# A two-helix minibinder against a DUF2489 protein

The starting design was a 66-residue minibinder, two helices joined by a loop, that lay across an arginine-rich face of a DUF2489 domain-containing protein from Burkholderiaceae.

Target sequence: MKIPEGIRNEALWRKRCRKIHARAKDLLEGRLGIVETARAIRLLAIWTRVESEPEFQLFGAIDRETRYLPVGAVRAYWMPEALAREDVFIGAAENLWRDRAIAAAETLVERYEWALKRMVTNG

Starting binder: MSEETRKAIIEIKATNILINFEKDFKEAFLDDLSDGDISTEDDIEDGKANYERHLKAVLKQIEALQ

The two are predicted to dock like this:
């Protein structure tokens, strides 16, 4: 994978590419919901200048439709009964987008595997 | 539904979008800064450009609420 034009810090770009892989993996392994994953991947797509690519367009669309929903840390500001009501909408969004998000995440895990450059340092 | 109620709903949605944007940027930027990955003036300049691109996208999202 080639560093995009206009990105001057290659090490930071590689770190962000590793995060794309990690967030996609978190979704596939059930550690992260689809709405939270879309939010995180849209942010990373903007910072790595790949927001026009199909998988990132999908997560961007999910994020745009769901950004007002209380997922993640913002939930601490919501009353419990309001959260219970919003959780119905969050669940509906998760079900609506699930198959497409999983397929896109599988593609991103494969595409970004190079960024896991080495945890293994054999001397 | 009254115009006042419609406007109030839009303002709540816009506020949630802006709160999420601020938290996402602060956490990402602070993480990279504390890790030492943002350390030069060029890195800070690039972070400002990324912030501006992200904010522009968020503002379009808010405009679409109206």
């Amino acid at each position: 994978m080639k560093i995009p034009e206009g990105i001057r810090n290659e090490a930071l770009w590689r770190k962000r590419c590793r995060k794309i892989h990690a967030r996609a993996k978190d979704l596939l392994e059930g550690r992260l919901g689809i709405v939270e994953t879309a939010r995180a991947i849209r942010l990373l797509a903007i910072w790595t200048r790949v927001e026009s690519e199909p998988e990132f367009q999908l997560f961007g669309a999910i994020d745009r439709e769901t950004r007002y929903l209380p997922v993640g840390a913002v939930r601490a500001y919501w009353m419990p009964e309001a959260l219970a009501r919003e959780d119905v909408f969050i669940g509906a969004a998760e079900n609506l987008w699930r198959d497409r998000a999983i397929a896109a995440a599988e593609t991103l895990v494969e595409r970004y595997e190079w960024a896991l450059k080495r945890m293994v340092t054999n001397g | 539904m009254s115009e006042e109620t419609r406007k109030a709903i839009i303002e709540i949605k816009a506020t949630n979008i802006l709160i999420n944007f601020e938290k996402d940027f602060k956490e990402a930027f602070l993480d990279d800064l504390s890790d030492g990955d943002i350390s030069t003036e060029d890195d800070i300049e690039d972070g400002k450009a990324n912030y501006e691109r992200h904010l522009k996208a968020v503002l379009k999202q808010i405009e679409a609420l109206q």

The binder's first helix ran from the target's Tyr68 and Trp78, past Arg67 and Arg39, to Trp47. Around the loop, a cluster of acidic binder residues faced the target's Arg8, Asn9, Lys15 and Arg16. The second helix returned along the target's Ile46 and reached its Arg64.

Each variant carried one substitution and was compared with the parent sequence, meaning the best design up to that point. All structures here, and every gain, loss or tie, were computed rather than measured.

## The acidic cluster around the loop

D42E, near the start of the second helix, ranked about the same as the parent sequence. The binder's Asp42 had rested against the target's Arg8, forming a salt bridge and a hydrogen bond from its own backbone. Glutamate preserved all of this, so the extra length seemed to matter little, and Asp42 was retained.

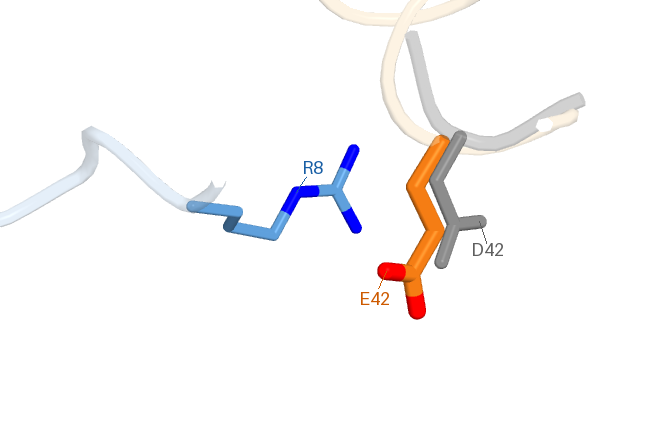
D42E beside Arg8, with the old side chain in gray, the new one in orange and the target residue in blue. The close-ups each come from a single predicted structure, whose polar contacts are dashed; some don't hold up in repeat predictions, and the text doesn't count them.

D32S, toward the end of the first helix, was strongly disfavored by the calculation. The binder's Asp32 had lain against the target's Leu12 while pairing with Lys15 and Arg16. Serine is shorter and uncharged, which suggests lost salt bridges as the cause, although the variant could not be placed reliably on the target.

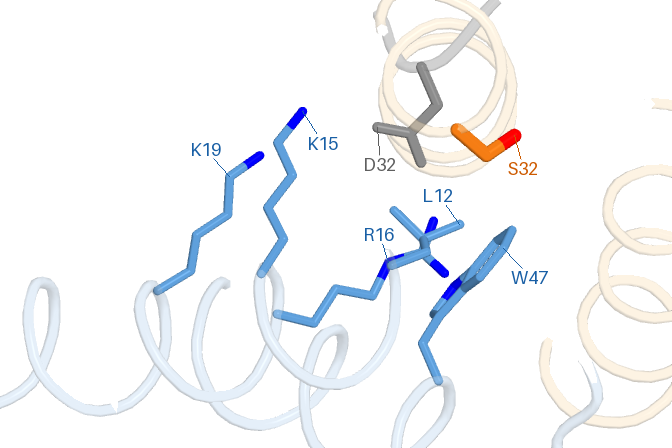
D32S with the target's Leu12, Lys15, Arg16, Lys19 and Trp47.

Leucine at the same position, D32L, also came out far behind in the prediction. It could in principle pack against the target's Leu12, but it offers no charge to Lys15 or Arg16. The binding arrangement was again too uncertain to inspect.

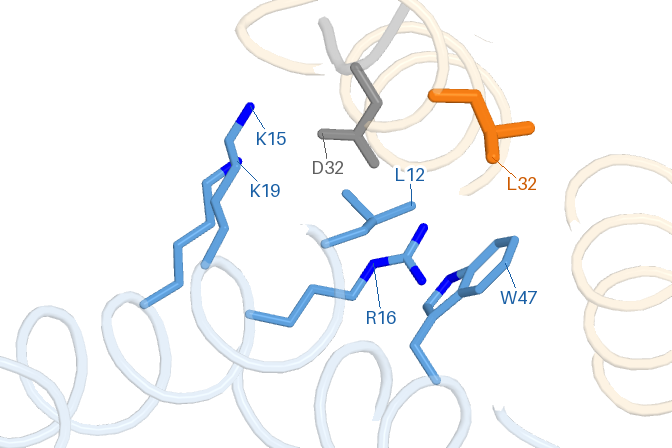
D32L among the target's Leu12, Lys15, Arg16, Lys19 and Trp47.

In the second helix, D46N ranked worse. The binder's Asp46 had formed a salt bridge with the target's Arg8. Asparagine has nearly the same shape without the charge, so charge was probably what mattered, but there was no dependable model of the new contacts.

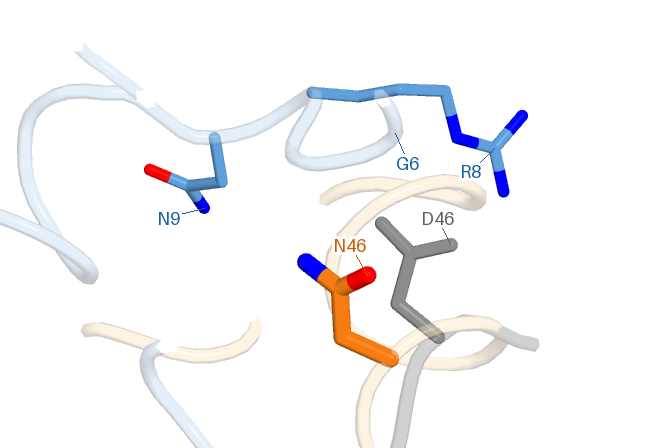
D46N laid onto the earlier design's pose, near the target's Gly6, Arg8 and Asn9.

## The patch around the target's Arg64

Q61D, near the end of the second helix, was predicted to stabilize the complex greatly. The binder's Gln61 had hydrogen-bonded to the backbone of the target's Arg64. Aspartate instead packed against Arg64 and formed a salt bridge with Arg42, an attraction that apparently outweighed the nearby negative charge of the target's Asp63.

Elsewhere, binder Lys23 met target Val74 and binder Val58 met target Arg67, while binder Asn20 lost its hydrogen bond to target Arg39. The Q61D variant became the parent sequence.

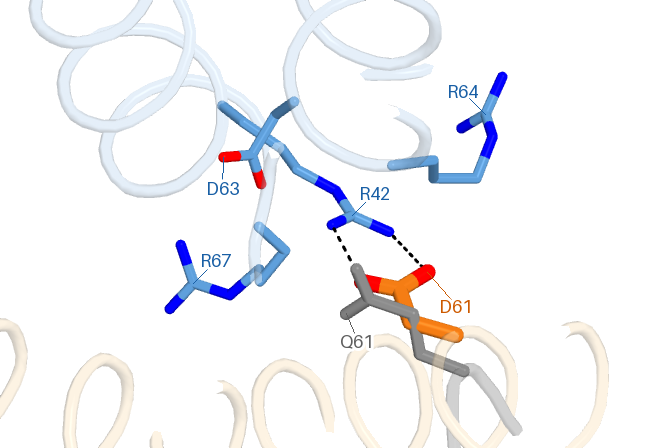
Q61D with the target's Arg42, Asp63, Arg64 and Arg67.

With I17W, in the first helix, the modelled interface deteriorated sharply. The binder's Ile17 had sat against the target's Arg67 and Tyr68. Tryptophan kept those neighbors and reached Arg64 too, but binder Asn20 lost its hydrogen bond to the backbone of target Leu69. The bulky ring may have disturbed the seating of the helix.

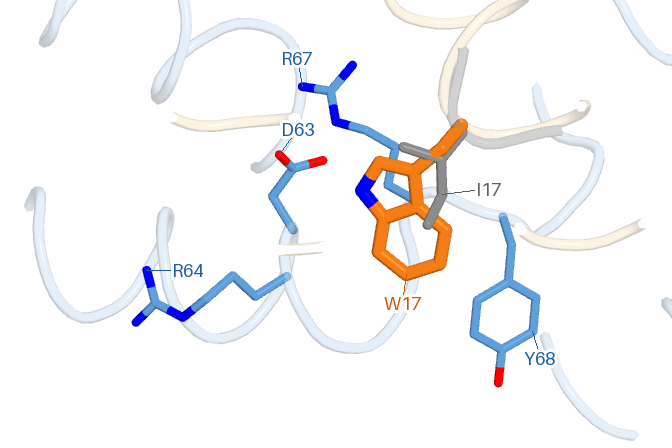
I17W beside the target's Asp63, Arg64, Arg67 and Tyr68.

## The loop and the start of the second helix

The loop substitution D35Q left the ranking essentially unchanged and was not carried forward. The binder's Asp35 had paired with the target's Lys15, which glutamine only grazed. Binder Asn20 also lost its bond to target Leu69, so that loss alone is unlikely to explain the I17W result. The salt bridge was perhaps dispensable because binder Asp32 also engaged this lysine.

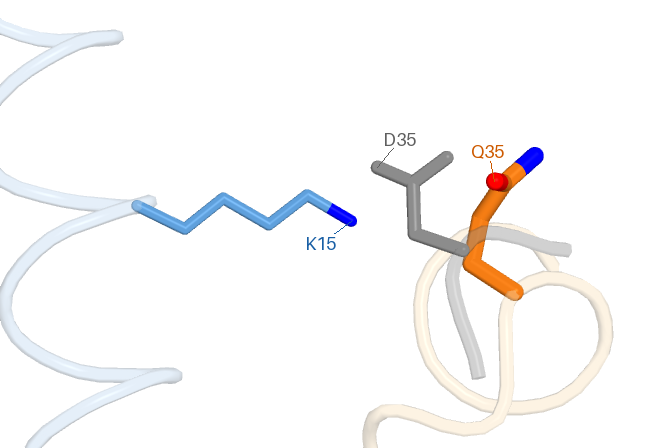
D35Q next to the target's Lys15.

D42A came out about level with the parent sequence, which stayed in place. Alanine gave up the packing and salt bridge with the target's Arg8 but kept the hydrogen bond from its backbone. Together with D42E, this suggested that the side chain at position 42 contributed little.

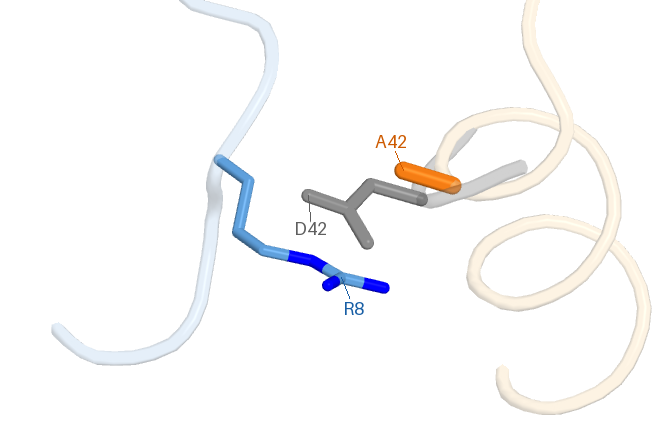
D42A next to the target's Arg8.

## The middle of the helices

H54M, in the second helix, was disfavored by the calculation. Methionine leaned on the target's Leu43 and Ile46, as histidine had, so the local contacts did not explain the result. Binder Ala28 lost touch with target Leu43 and binder Val58 with target Arg67, possibly reflecting a shift in fit.

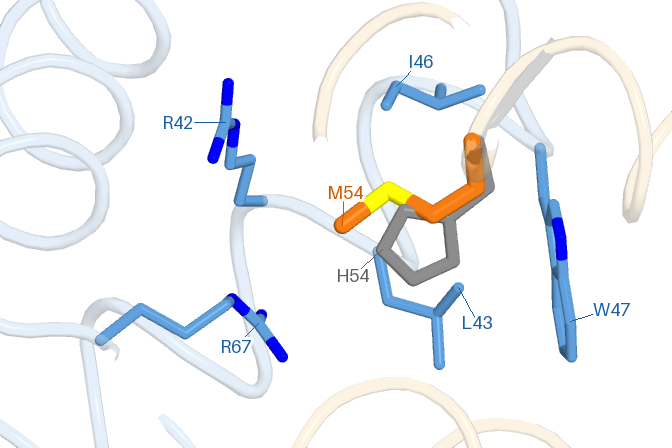
H54M with the target's Arg42, Leu43, Ile46, Trp47 and Arg67.

On the first helix, I19Y made no appreciable difference to the prediction and was not kept. The binder's Ile19 had hardly reached the target's Val74, whereas tyrosine packed against it. That gain may have been offset, since binder Lys23 left the same valine and binder Asn20 lost its bond to target Leu69.

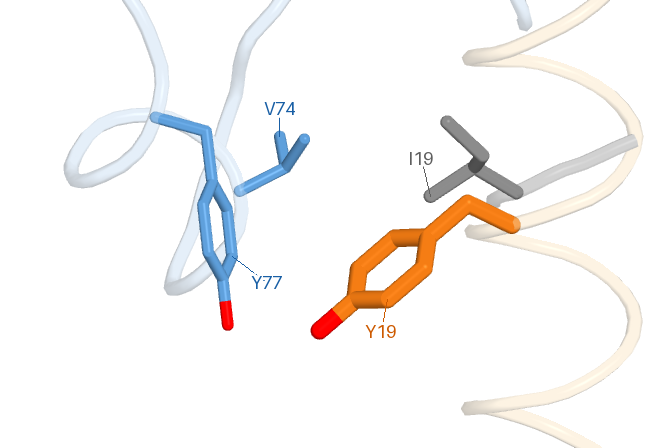
I19Y near the target's Val74 and Tyr77.

F21D, two residues along, was predicted to destabilize the complex. The binder's Phe21 had only brushed the target's Arg67, and aspartate formed a salt bridge with it. Other contacts shifted in both directions: binder Ile19 gained target Tyr77, for example, while binder Asn16 lost its hydrogen bond to the backbone of target Tyr68. Phenylalanine may have supported the binder's own structure, a role that aspartate would fill poorly.

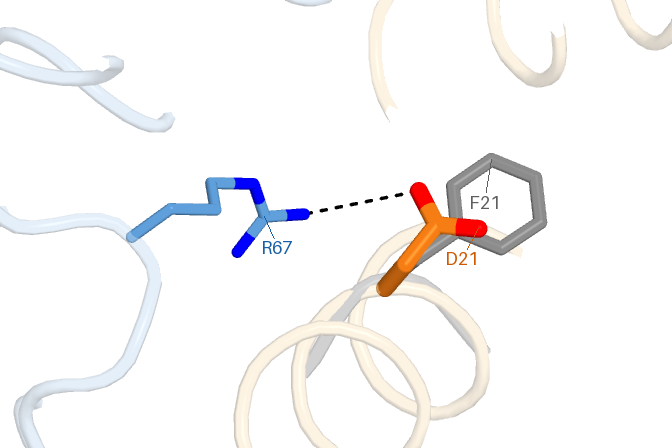
F21D beside the target's Arg67.

## Opposite ends of the interface

D32L, now made in the parent sequence carrying Asp61, ranked far worse. Leucine kept the contact with the target's Leu12 but lost the salt bridges to Lys15 and Arg16, and binder Asp37 also parted from target Lys15. New contacts from binder Asp46 to target Arg8 and Asn9 did not make up the difference. Like the serine result, this pointed to a need for negative charge.

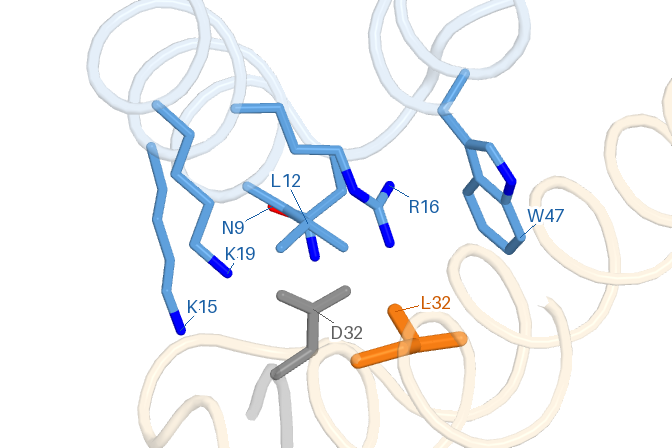
D32L with the target's Asn9, Leu12, Lys15, Arg16, Lys19 and Trp47.

At the other end, D61F made the modelled interface deteriorate greatly. Phenylalanine spread over the target's Arg42, Asp63, Arg64 and Arg67, but it could not reproduce the aspartate's salt bridge to Arg42. The binder's Asn16, Ala28 and Val58 also lost contacts.

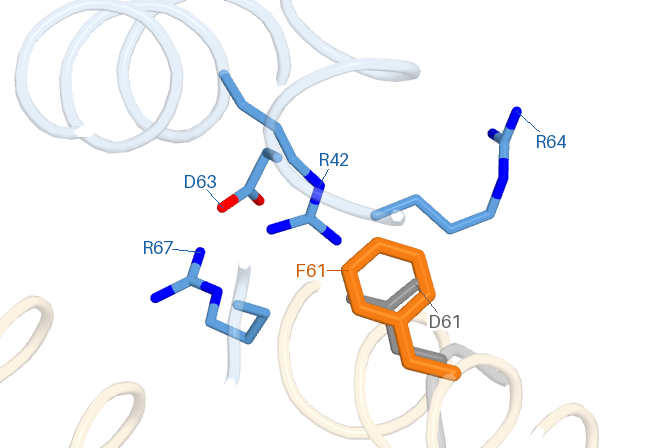
D61F among the target's Arg42, Asp63, Arg64 and Arg67.

D61W came out behind as well, though less severely. Tryptophan covered the same target residues as phenylalanine, with the same losses elsewhere. For either ring, broader packing seemed a poor exchange for a salt bridge in such a charged patch.

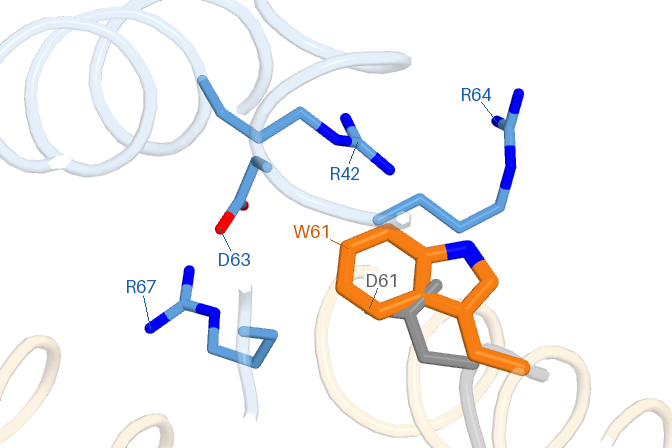
D61W among the target's Arg42, Asp63, Arg64 and Arg67.

## Beside the target's Leu12 and Tyr68

D43V, early in the second helix, was favored by the calculation. The binder's Asp43 had hydrogen-bonded to the target's Asn9, whereas valine made only glancing contact with Leu12. The benefit was probably indirect: binder Ile38 and Asp46 settled against target Leu12, and binder Asp42 took over hydrogen bonding to target Asn9.

Some contacts disappeared, including the salt bridge from binder Asp37 to target Lys15 and the backbone hydrogen bond from binder Asp42 to target Arg8. D43V joined Q61D in the parent sequence.

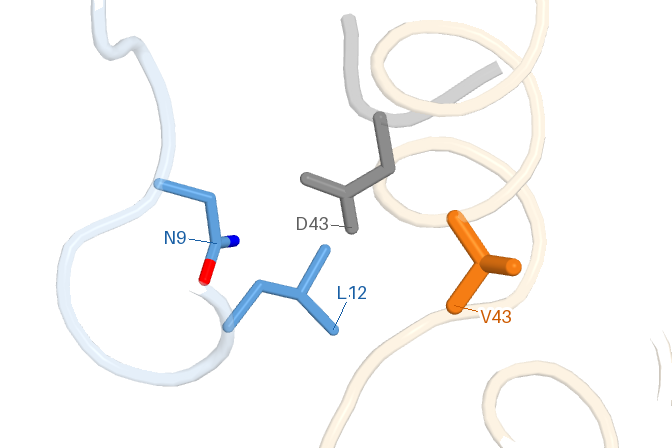
D43V near the target's Asn9 and Leu12.

K13F, in the first helix, ranked worse than this new parent. Both lysine and phenylalanine lay against the target's Tyr68, but with the ring present, binder Asn16 and Ile17 lost their packing on that tyrosine, and Asn16 also left target Trp78. Phenylalanine may have displaced its neighbors, at a cost that binder Asp24's new salt bridge to target Arg39 did not repay.

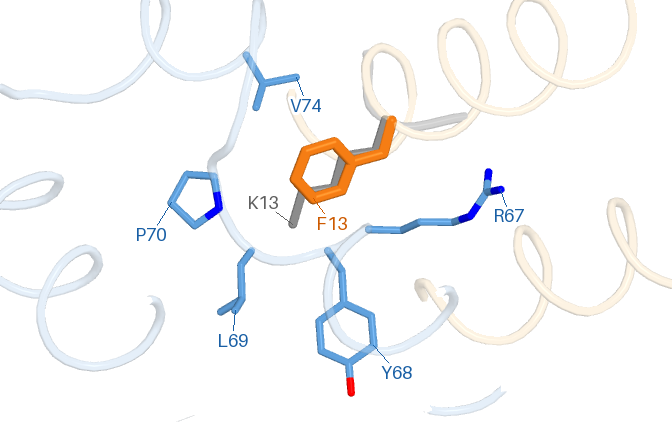
K13F with the old binder laid onto the new pose, near the target's Arg67, Tyr68, Leu69, Pro70 and Val74.

In the second helix, D46S was predicted to destabilize the complex. In this parent sequence, the binder's Asp46 rested on the target's Leu12 and paired with Arg16. Serine lost the salt bridge and scarcely reached Leu12. As with D46N, removing the charge appeared costly, even though the partner arginine had changed.

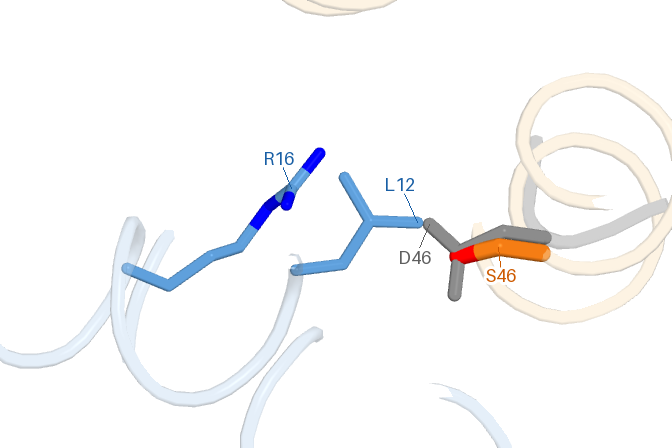
D46S beside the target's Leu12 and Arg16.

## What this target wants from a binder

The best design overall combined Q61D and D43V, and it came out far ahead of the starting design in the prediction, with a confidently modelled interface.

Final binder: MSEETRKAIIEIKATNILINFEKDFKEAFLDDLSDGDISTEDVIEDGKANYERHLKAVLKDIEALQ

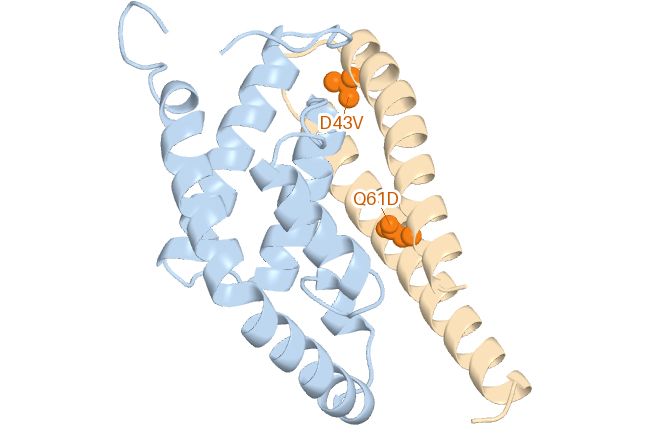
The final complex, with the target in pale blue, the binder in pale orange and the side chains changed by D43V and Q61D as orange spheres.

Above all, the predictions favored well-placed negative charge on the binder: Asp32 facing the target's Lys15 and Arg16, Asp61 facing Arg42, and Asp46 within reach of Arg8 or Arg16. Every uncharged alternative examined at these positions ranked lower. Not every acid mattered, however. Binder positions 35 and 42 each tolerated the loss of a salt bridge, and position 43 did better with valine, perhaps by letting its neighbors gather around the target's Leu12.

Along the helices, the calculation preferred to keep binder Lys13 and Ile17 against target Tyr68, binder His54 against target Leu43 and Ile46, and phenylalanine at binder position 21. Position 19 accepted either isoleucine or tyrosine. The predictions argued against methionine at 54, aspartate at 21 despite its salt bridge, and large aromatic side chains at 13, 17 and 61, even where they touched more of the target.